Side-chain changes in a minibinder against 4-carboxymuconolactone decarboxylase

The site on 4-carboxymuconolactone decarboxylase from Nonomuraea posed a problem of mixed chemistry. Its largely helical surface set aromatic and aliphatic side chains among acidic, basic and amide groups, so a binder had to cover nonpolar patches while accommodating their polar neighbours. All structures and binding outcomes reported here were computed, and none was measured.

Target sequence, possibly one domain of the protein: MTEPAMETVDSFGMSAERQFADVWSRTVLTVRERRLLLLGLLVGQGLDQLTDVQLDVALRAGELSETELREVVVFLAHYAGWARGAILNDQVESLIERVRQARSDTTGPSG

Starting binder, 86 residues: GMTMEEVKEKANEILDERAEQVRKLFEKMNDEEKIKVIITLIGLLAGQAAELMRKELPGITQEEIKEVLRELFREFMKRVKEILNQ

This is the structural model for those sequences.
């Protein structure tokens, strides 16, 4: 059972750790801009579960607002196709509701 | 405000939450698909950590950021190995 996955990553060179550090320490594109690129790719490939994770992280971290996520839906539905756009819309609206519920159910607004 | 230790602690909490979500996804995936999920998750977490470090630790150098990202990569791979061995 060992390490087939890790050896594939190492096949990008023995420096997989260095590649990730180099890529993710660059500043020309922000994490927000890179997440938008990744969202487009994931939606276009129909990778809905990975898309859902990326949306969740972006909203909870404050990287993308609810308004911005809805704009992503509008844009990607136009280019990834309306079936994938409908799935993305359901994912975004469900996420927004879950995040709003979580904030209401905890200690309430801090200030 | 945050210290480096608080940044790492926050990163580890996020890793634990995402690991639980990932376990459910992994039940439906082959090994190649699992690797794609792992690579995607670690990359964006590393990017978030780097941005957080620059924001909260204004004197931090690029080399220091890279060093922390390598450590986070190693810590995440340890958790991945544990998950895949279950």
């Amino acid at each position: 059972m060992t390490e087939p996955a890790m050896e594939t990553v190492d096949s990008f060179g023995m420096s997989a750790e260095r590649q990730f550090a180099d890529v993710w320490s660059r500043t020309v594109l922000t994490v927000r801009e890179r997440r938008l690129l990744l969202l487009g790719l994931l939606v276009g490939q129909g990778l809905d579960q990975l898309t859902d994770v990326q949306l969740d992280v972006a909203l909870r971290a404050g990287e993308l607002s609810e308004t911005e996520l809805r704009e992503v839906v509008v844009f990607l539905a136009h280019y990834a196709g309306w079936a994938r756009g409908a799935i993305l819309n359901d994912q975004v609206e469900s996420l927004i509701e879950r995040v709003r519920q979580a904030r209401s159910d905890t200690t309430g607004p801090s200030g | 405000g945050m210290t480096m230790e608080e940044v790492k602690e926050k990163a580890n909490e996020i890793l634990d939450e995402r690991a639980e979500q990932v376990r459910k996804l992994f039940e439906k995936m082959n090994d190649e698909e699992k690797i794609k999920v792992i690579i995607t998750l670690i990359g964006l977490l590393a990017g978030q950590a780097a941005e957080l470090m620059r924001k909260e630790l204004p004197g931090i150098t690029q080399e220091e950021i890279k060093e922390v990202l390598r450590e986070l990569f190693r810590e995440f791979m340890k958790r991945v190995k544990e998950i895949l061995n279950q």

In the starting model, binder helix 2 lay against target Phe20, Trp24, Leu38 and Leu50, while helix 3 ran along the target from Ala16 to Ser25. Each mutant was made from, and compared with, the best design at that point, called the parent. All changes were made in the binder.

(1) E51S and V80M were made together. Glu51, in helix 2, had rested on target Val31 and hydrogen-bonded to its backbone, whereas Val80, in helix 3, had no lasting contact. The pair probably left the binder binding less tightly, and the parent was kept. The mutant could not be placed reliably on the target. Serine may have been too short to reach Val31, but the two changes were not separated.

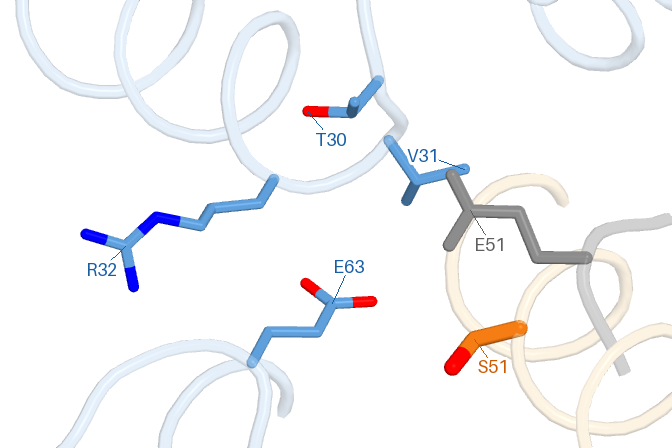
E51S near target Val31 and Glu63, with the old side chain in gray, the new one in orange and target residues in blue. In every panel, a dashed line is a polar contact in that particular model; the discussion ignores those that don't recur across predictions.

(2) L44I and A46G both altered helix 2, where Leu44 had touched target Trp24, Arg35 and Leu38, and Ala46 had touched Trp24. The pair was predicted to be favorable for binding, and this mutant became the parent. The binder shifted: Ile44 now met target Gln54 and Val57, while Gly46 only grazed Phe20 and Trp24. Binder Thr40, Ile65 and Leu69 gained contacts with target Gln54, Ser25 and Phe20, respectively. Removing a methyl group and moving a branch point may have let the helix settle differently, though neither change could be credited alone.

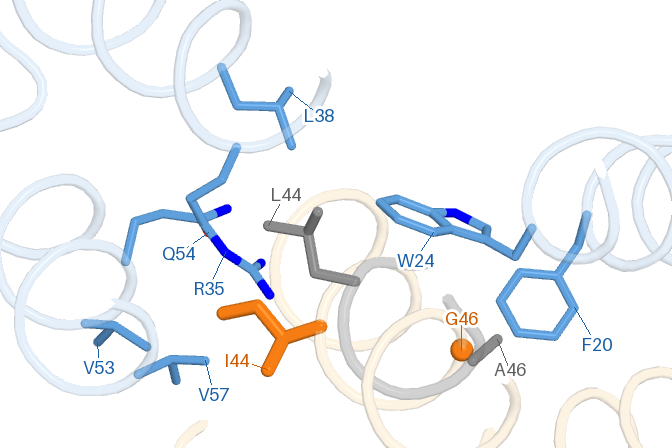
L44I and A46G among target Phe20, Trp24, Arg35, Leu38, Gln54 and Val57.

(3) E27K reversed the charge of a helix 1 residue that had no persistent contact with the target. Predicted binding improved, and the change was carried forward. Lys27 also stayed clear of the target, and binder Leu25 lost its contact with target Gln49. The contacts did not explain the gain.

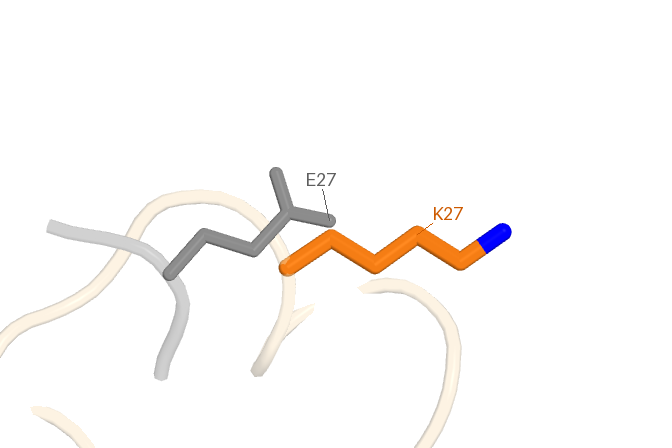
E27K, with no target residue near enough to be drawn.

(4) K36L replaced a helix 2 lysine that had lain against target Leu47. For this mutant, the modelled association was strongly disfavored relative to the parent, and the change was dropped. Leu36 still touched Leu47, and binder Leu25 regained target Gln49, so no lost contact accounted for the result. Lysine may have suited this position because it offers both a nonpolar stem and a charged tip that can remain in water.

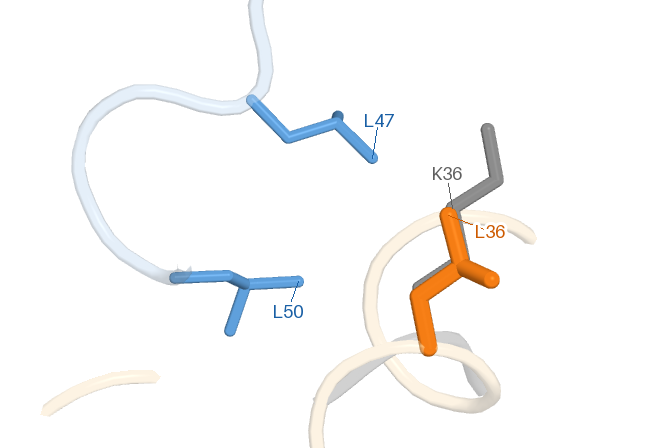
K36L beside target Leu47 and Leu50, with the old binder laid onto the new pose.

(5) E51D shortened the helix 2 glutamate, which in this parent touched target Val31 and lay near the like charge of Glu63. Following the change, predicted binding was reduced, and the parent stood. Asp51 kept both neighbours, while binder Asp31, Ile35 and Lys81 gained contacts near the target's N-terminus. The longer glutamate may have been better able to cover Val31 while holding its charge away from Glu63.

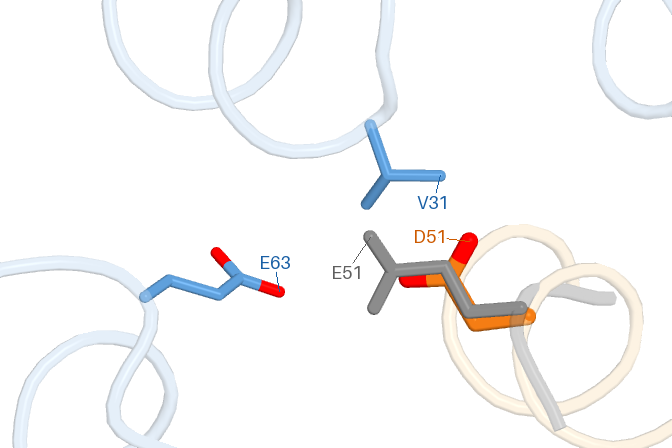
E51D with target Val31 and Glu63.

(6) L69Y and R70M changed adjacent residues of helix 3. Leu69 had nestled among target Phe20, Ala21, Trp24 and Ser25, and Arg70 had leaned on Glu17. Together the changes probably left the binder binding far less tightly, and both were discarded. No dependable bound arrangement emerged. Tyrosine may have crowded the space that leucine filled, and methionine removed a positive charge beside an acidic residue, but their shares of the loss were unknown.

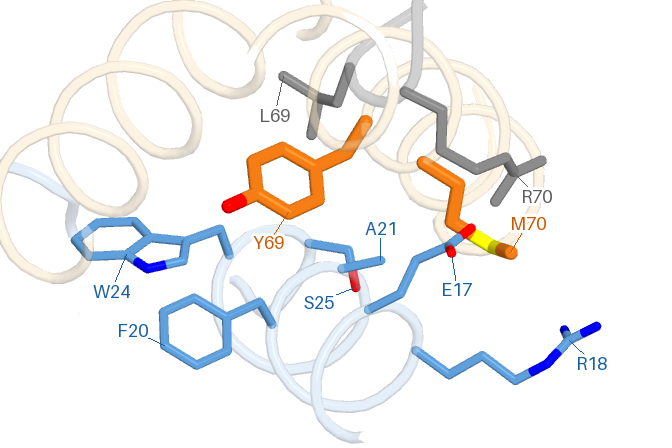
L69Y and R70M facing target Glu17, Phe20, Ala21, Trp24 and Ser25.

(7) R70K exchanged the same helix 3 arginine, which touched target Glu17, for another basic residue. The change was predicted to be about neutral for binding, and Arg70 was retained. Lys70 touched Glu17 and also target Ala21. A long, positively charged side chain apparently sufficed, with no particular need for the guanidinium group.

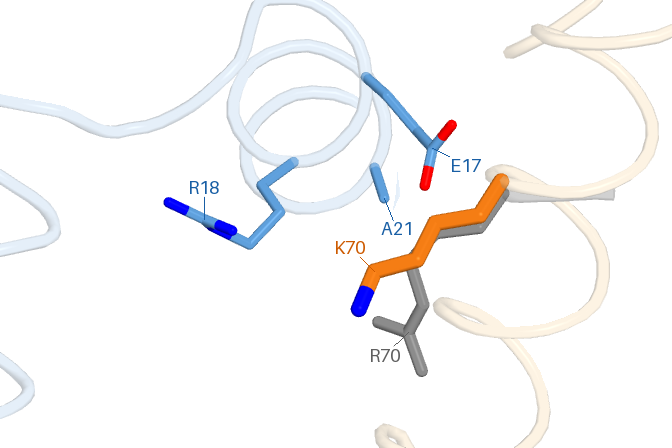
R70K near target Glu17, Arg18 and Ala21.

(8) I42L moved the branch point of a helix 2 side chain that had contacted target Phe20. Computed binding improved, and the mutant became the parent. Leu42 reached target Phe12 as well as Phe20, and binder Asp31, Ile35 and Ile38 met target Ala5, Thr8 and Phe12, respectively. Binder Met29 and Arg54 lost contact with target Gln49 and Thr27, and binder Gln62 lost its hydrogen bond to the target Ser25 backbone. Leucine's shape probably fitted the aromatic rings well enough to outweigh these losses.

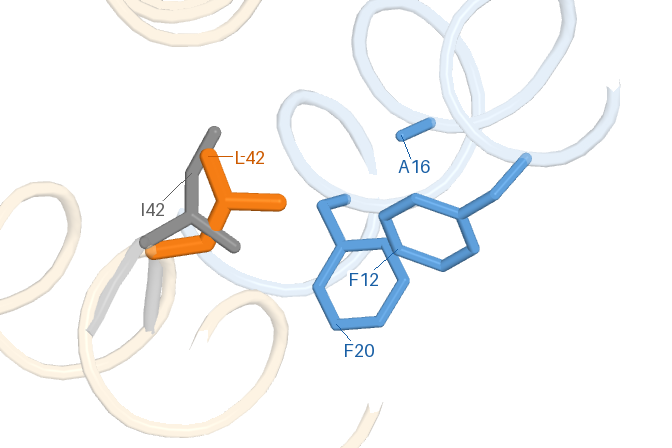
I42L with target Phe12, Ala16 and Phe20, the old binder being laid onto the new pose.

(9) I44L restored the original residue in helix 2, where Ile44 had been resting on target Gln54 and Val57. The predicted association was strongly disfavored relative to the parent, so isoleucine stayed. Leu44 touched the same residues, but contacts elsewhere were rearranged. Binder Ile38, Ile39 and Lys66 lost packing against target Phe12, Phe20 and Asp22, while binder Arg54, Leu69 and Arg70 gained contacts. This single change showed that Ile44 mattered in the current background, perhaps because branching close to the backbone set the seating of helix 2.

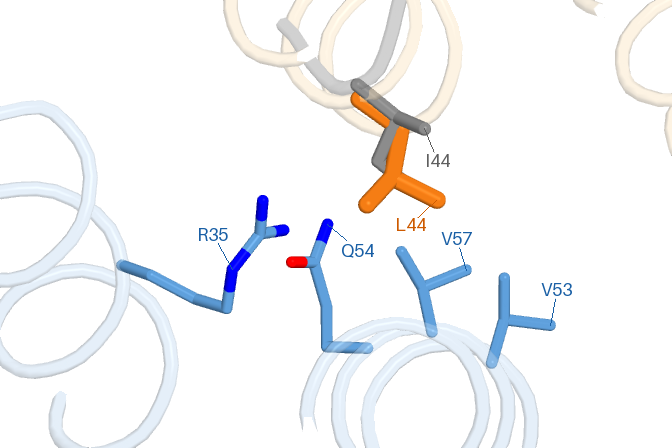
I44L near target Arg35, Val53, Gln54 and Val57.

(10) T40V in helix 2 was combined with K66V in helix 3. Thr40 had touched target Leu50 and Gln54, and Lys66 had touched Ala21 and formed a salt bridge with Asp22. Following these changes, modelled binding was greatly reduced, and neither was kept. Val40 added a contact with target Leu42, and binder Gln62 gained a hydrogen bond to target Ser25, but Val66 only brushed Ala21 and Ser25. The loss could have reflected the missing salt bridge, the removal of a polar group beside Gln54, or both.

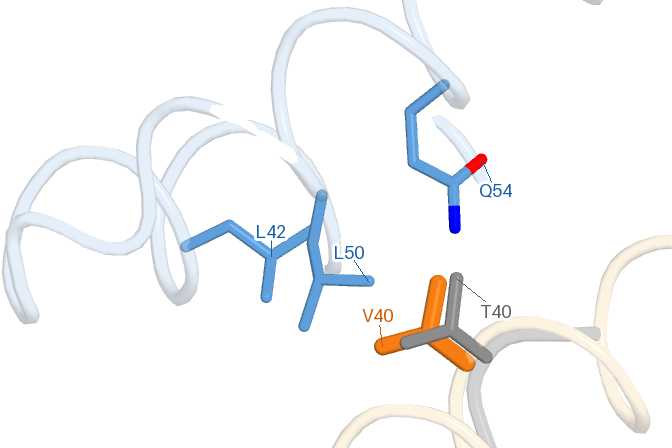
T40V with target Leu42, Leu50 and Gln54.

(11) Q21M replaced a helix 1 glutamine that had only skimmed target Val53. The change probably left the binder binding less tightly, and it was not adopted. Met21 made fuller contact with Val53, but binder Met77 lost target Phe12. The added nonpolar contact may have come at the expense of the fit elsewhere.

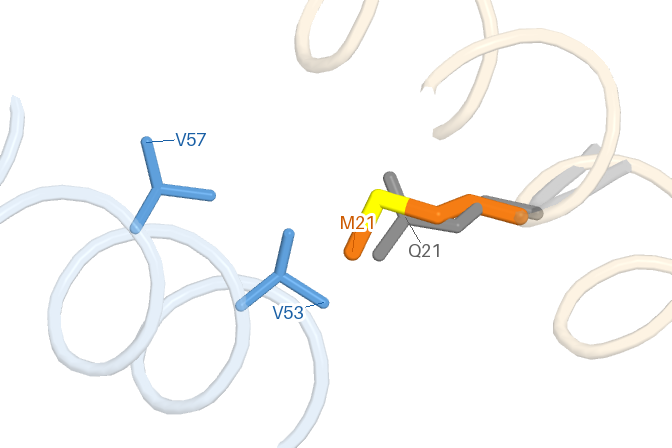
Q21M near target Val53 and Val57.

(12) L42I and G47S were paired in helix 2. Leu42 had contacted target Phe12 and Phe20, and Gly47 had lightly touched Trp24 and Val31. The pair was predicted to be highly unfavorable for binding, and the parent remained. Ile42 no longer reached Phe12, while Ser47 pressed against Trp24 and Val31 and hydrogen-bonded to target Arg35. Among other rearrangements, binder Lys66 lost its salt bridge with target Asp22. Undoing the gain of mutant 8 probably contributed, and serine may have crowded a close approach of the helix, although it was not tested alone.

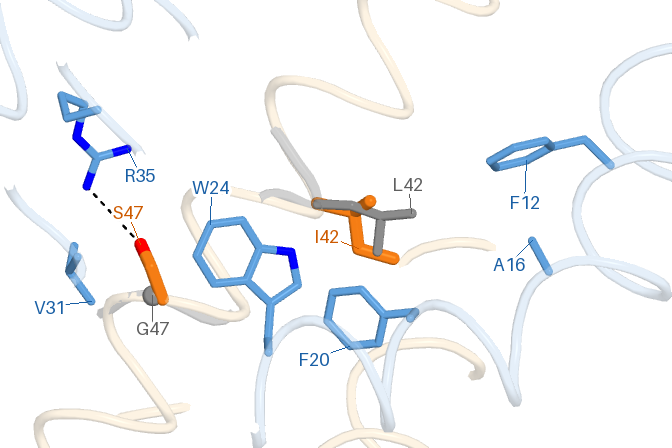
G47S and L42I among target Phe12, Phe20, Trp24, Val31 and Arg35.

(13) I35L altered a helix 2 residue that had touched target Thr8 and Phe12. Predicted binding held roughly steady, and the parent was unchanged. Leu35 kept Phe12 but not Thr8, suggesting that the Thr8 contact added little and that either aliphatic shape would serve.

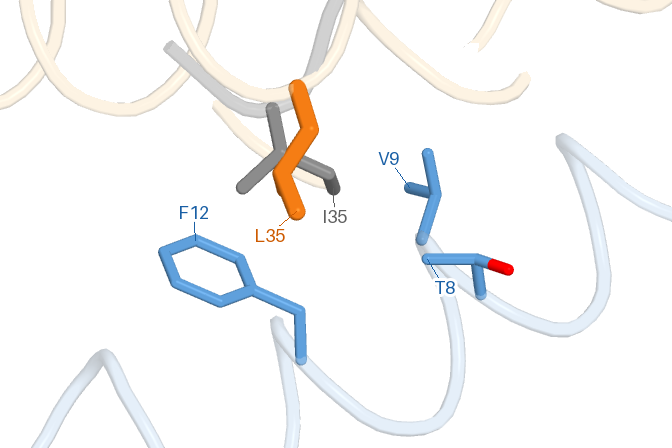
I35L beside target Thr8, Val9 and Phe12.

(14) T40H put an imidazole ring in helix 2, where threonine had touched target Leu50 and Gln54. For this mutant, the computed association was strongly favored over the parent, which it replaced. His40 lay against target Leu42 and Leu50 and hydrogen-bonded to Gln54, while binder Met29 and Arg54 recovered their contacts with target Gln49 and Thr27. Histidine probably suited this mixed patch by offering a flat surface to the leucines and a ring nitrogen to the amide. Val40 had reached the same leucines in mutant 10 but could form no such bond.

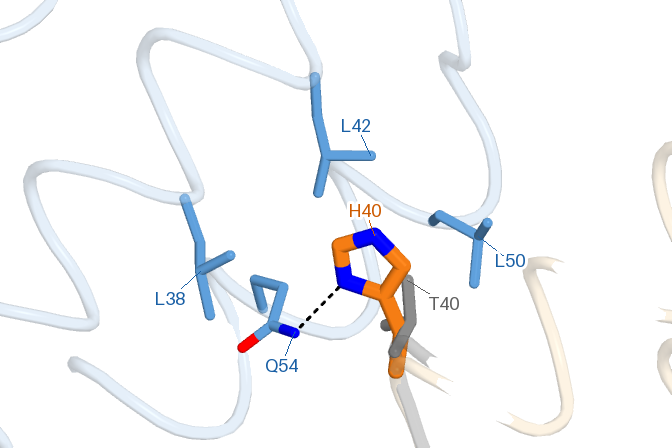
T40H with target Leu38, Leu42, Leu50 and Gln54.

(15) R18K in helix 1 accompanied R70E in helix 3. Binder Arg18 had grazed target Val57, and binder Arg70 had rested on target Glu17. Following the two changes, predicted binding was reduced, and both were set aside. Lys18 still grazed Val57, whereas Glu70 left Glu17 and formed a salt bridge with the target's Arg18. Binder Arg54 also gained a hydrogen bond to the target Arg26 backbone. An acidic residue may have been poorly placed so near Glu17, despite its new partner, but an effect of R18K was not excluded.

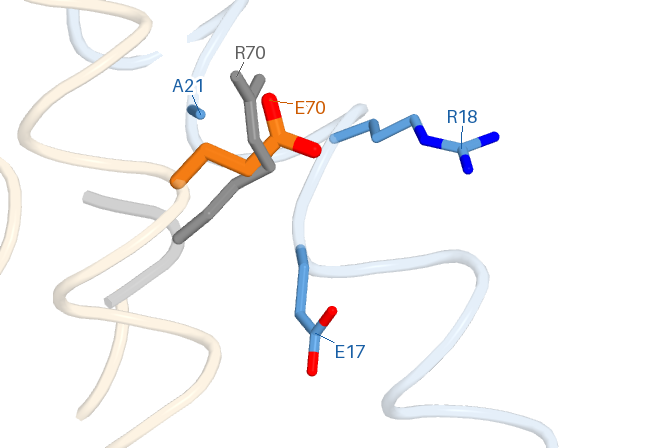
R70E near target Glu17, Arg18 and Ala21.

(16) M29F changed a binder loop residue that had contacted target Gln49. It probably left the binder binding about as tightly as before, and Met29 was kept. Phe29 touched both Gln49 and Leu50. Binder Ile38 and Met77 gained target Val9 and Gly13, while binder Arg54 lost target Thr27. The extra aromatic surface apparently brought no net benefit.

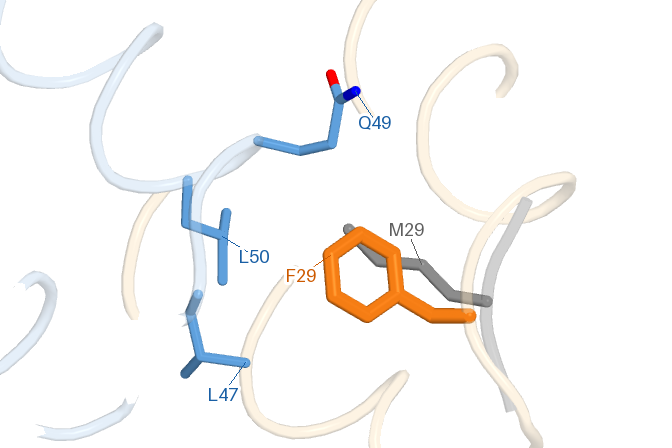
M29F with target Leu47, Gln49 and Leu50, the old binder being laid onto the new pose.

(17) M29S replaced the same loop methionine, which touched target Gln49, with a small polar residue. The change was predicted to be essentially neutral for binding and was not carried forward. Ser29 hardly reached Gln49, and binder Ile38 and Met77 again gained target Val9 and Gly13. Since both a larger and a smaller side chain were tolerated, this position probably contributed little.

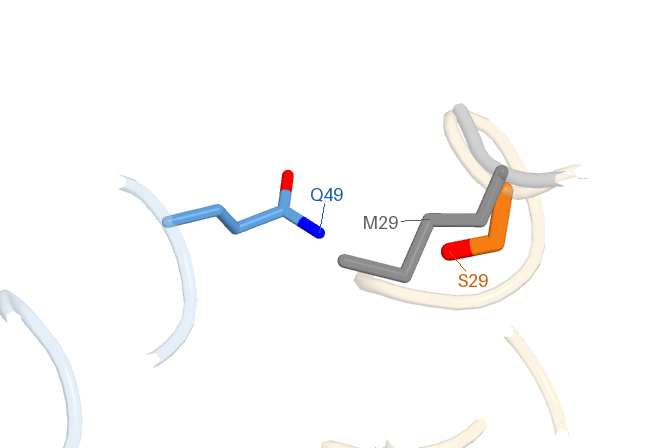
M29S near target Gln49, with the old binder laid onto the new pose.

(18) L25I altered a helix 1 leucine that had been in marginal contact with target Gln49, Leu50 and Val53. Modelled binding worsened, and the parent was retained. Ile25 skimmed only Gln49 and Val53. So faint a difference hardly explained the loss, which may instead have reflected isoleucine's poorer fit within the binder's own helix.

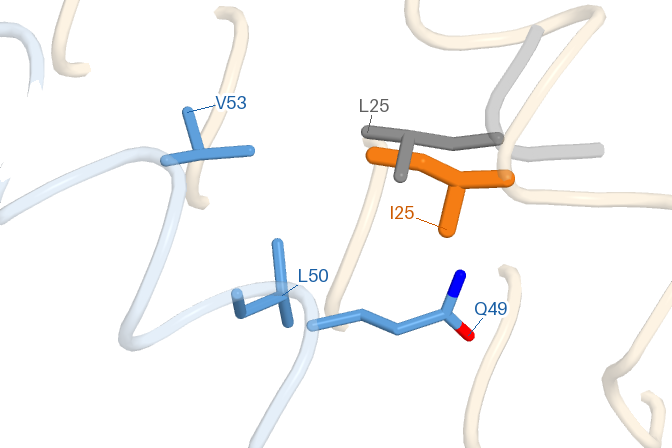
L25I facing target Gln49, Leu50 and Val53.

The best design overall was mutant 14, carrying E27K, T40H, I42L, L44I and A46G. Its interface was modelled with confidence, and it was predicted to bind far better than the starting design.

Final sequence: GMTMEEVKEKANEILDERAEQVRKLFKKMNDEEKIKVIIHLLGILGGQAAELMRKELPGITQEEIKEVLRELFREFMKRVKEILNQ

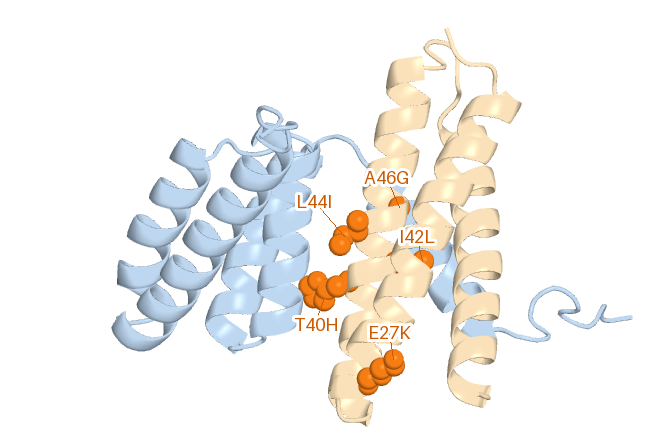
The final complex, with the target in pale blue, the binder in pale orange and side chains that differ from the start as orange spheres.

Against this target, the predictions favored an interface carried by binder helices 2 and 3, with side-chain shape closely matched to each patch. In helix 2, they favored histidine at 40 to cover target Leu42 and Leu50 and hydrogen-bond to Gln54, leucine at 42 against Phe20, and isoleucine at 44 against Gln54 and Val57. Lysine was preferred to leucine at 36, and glutamate to aspartate at 51. Glycine at 46 and 47 was supported only by paired changes, and the benefit of Lys27 in helix 1 remained unexplained.

In helix 3, the favored design placed Leu69 against target Phe20 and Trp24, kept lysine at 66, and accepted either arginine or lysine at 70 beside target Glu17. Several contacts were retained but never tested: binder Val37 with target Leu50, Phe73 with Phe20, the Arg74 salt bridge to Glu17, and hydrogen bonds from Arg54 and Gln62 to the Ser25 backbone. Binder positions 29 and 35 tolerated the replacements tried.

The predictions argued against interchanging leucine and isoleucine at binder positions 25, 42 and 44, shortening residue 51, or making 21 and 36 nonpolar. Less certainly, because those changes came in pairs, they disfavored tyrosine at 69 and removal of the positive charge at 66 or 70. An added contact or salt bridge did not by itself predict tighter binding.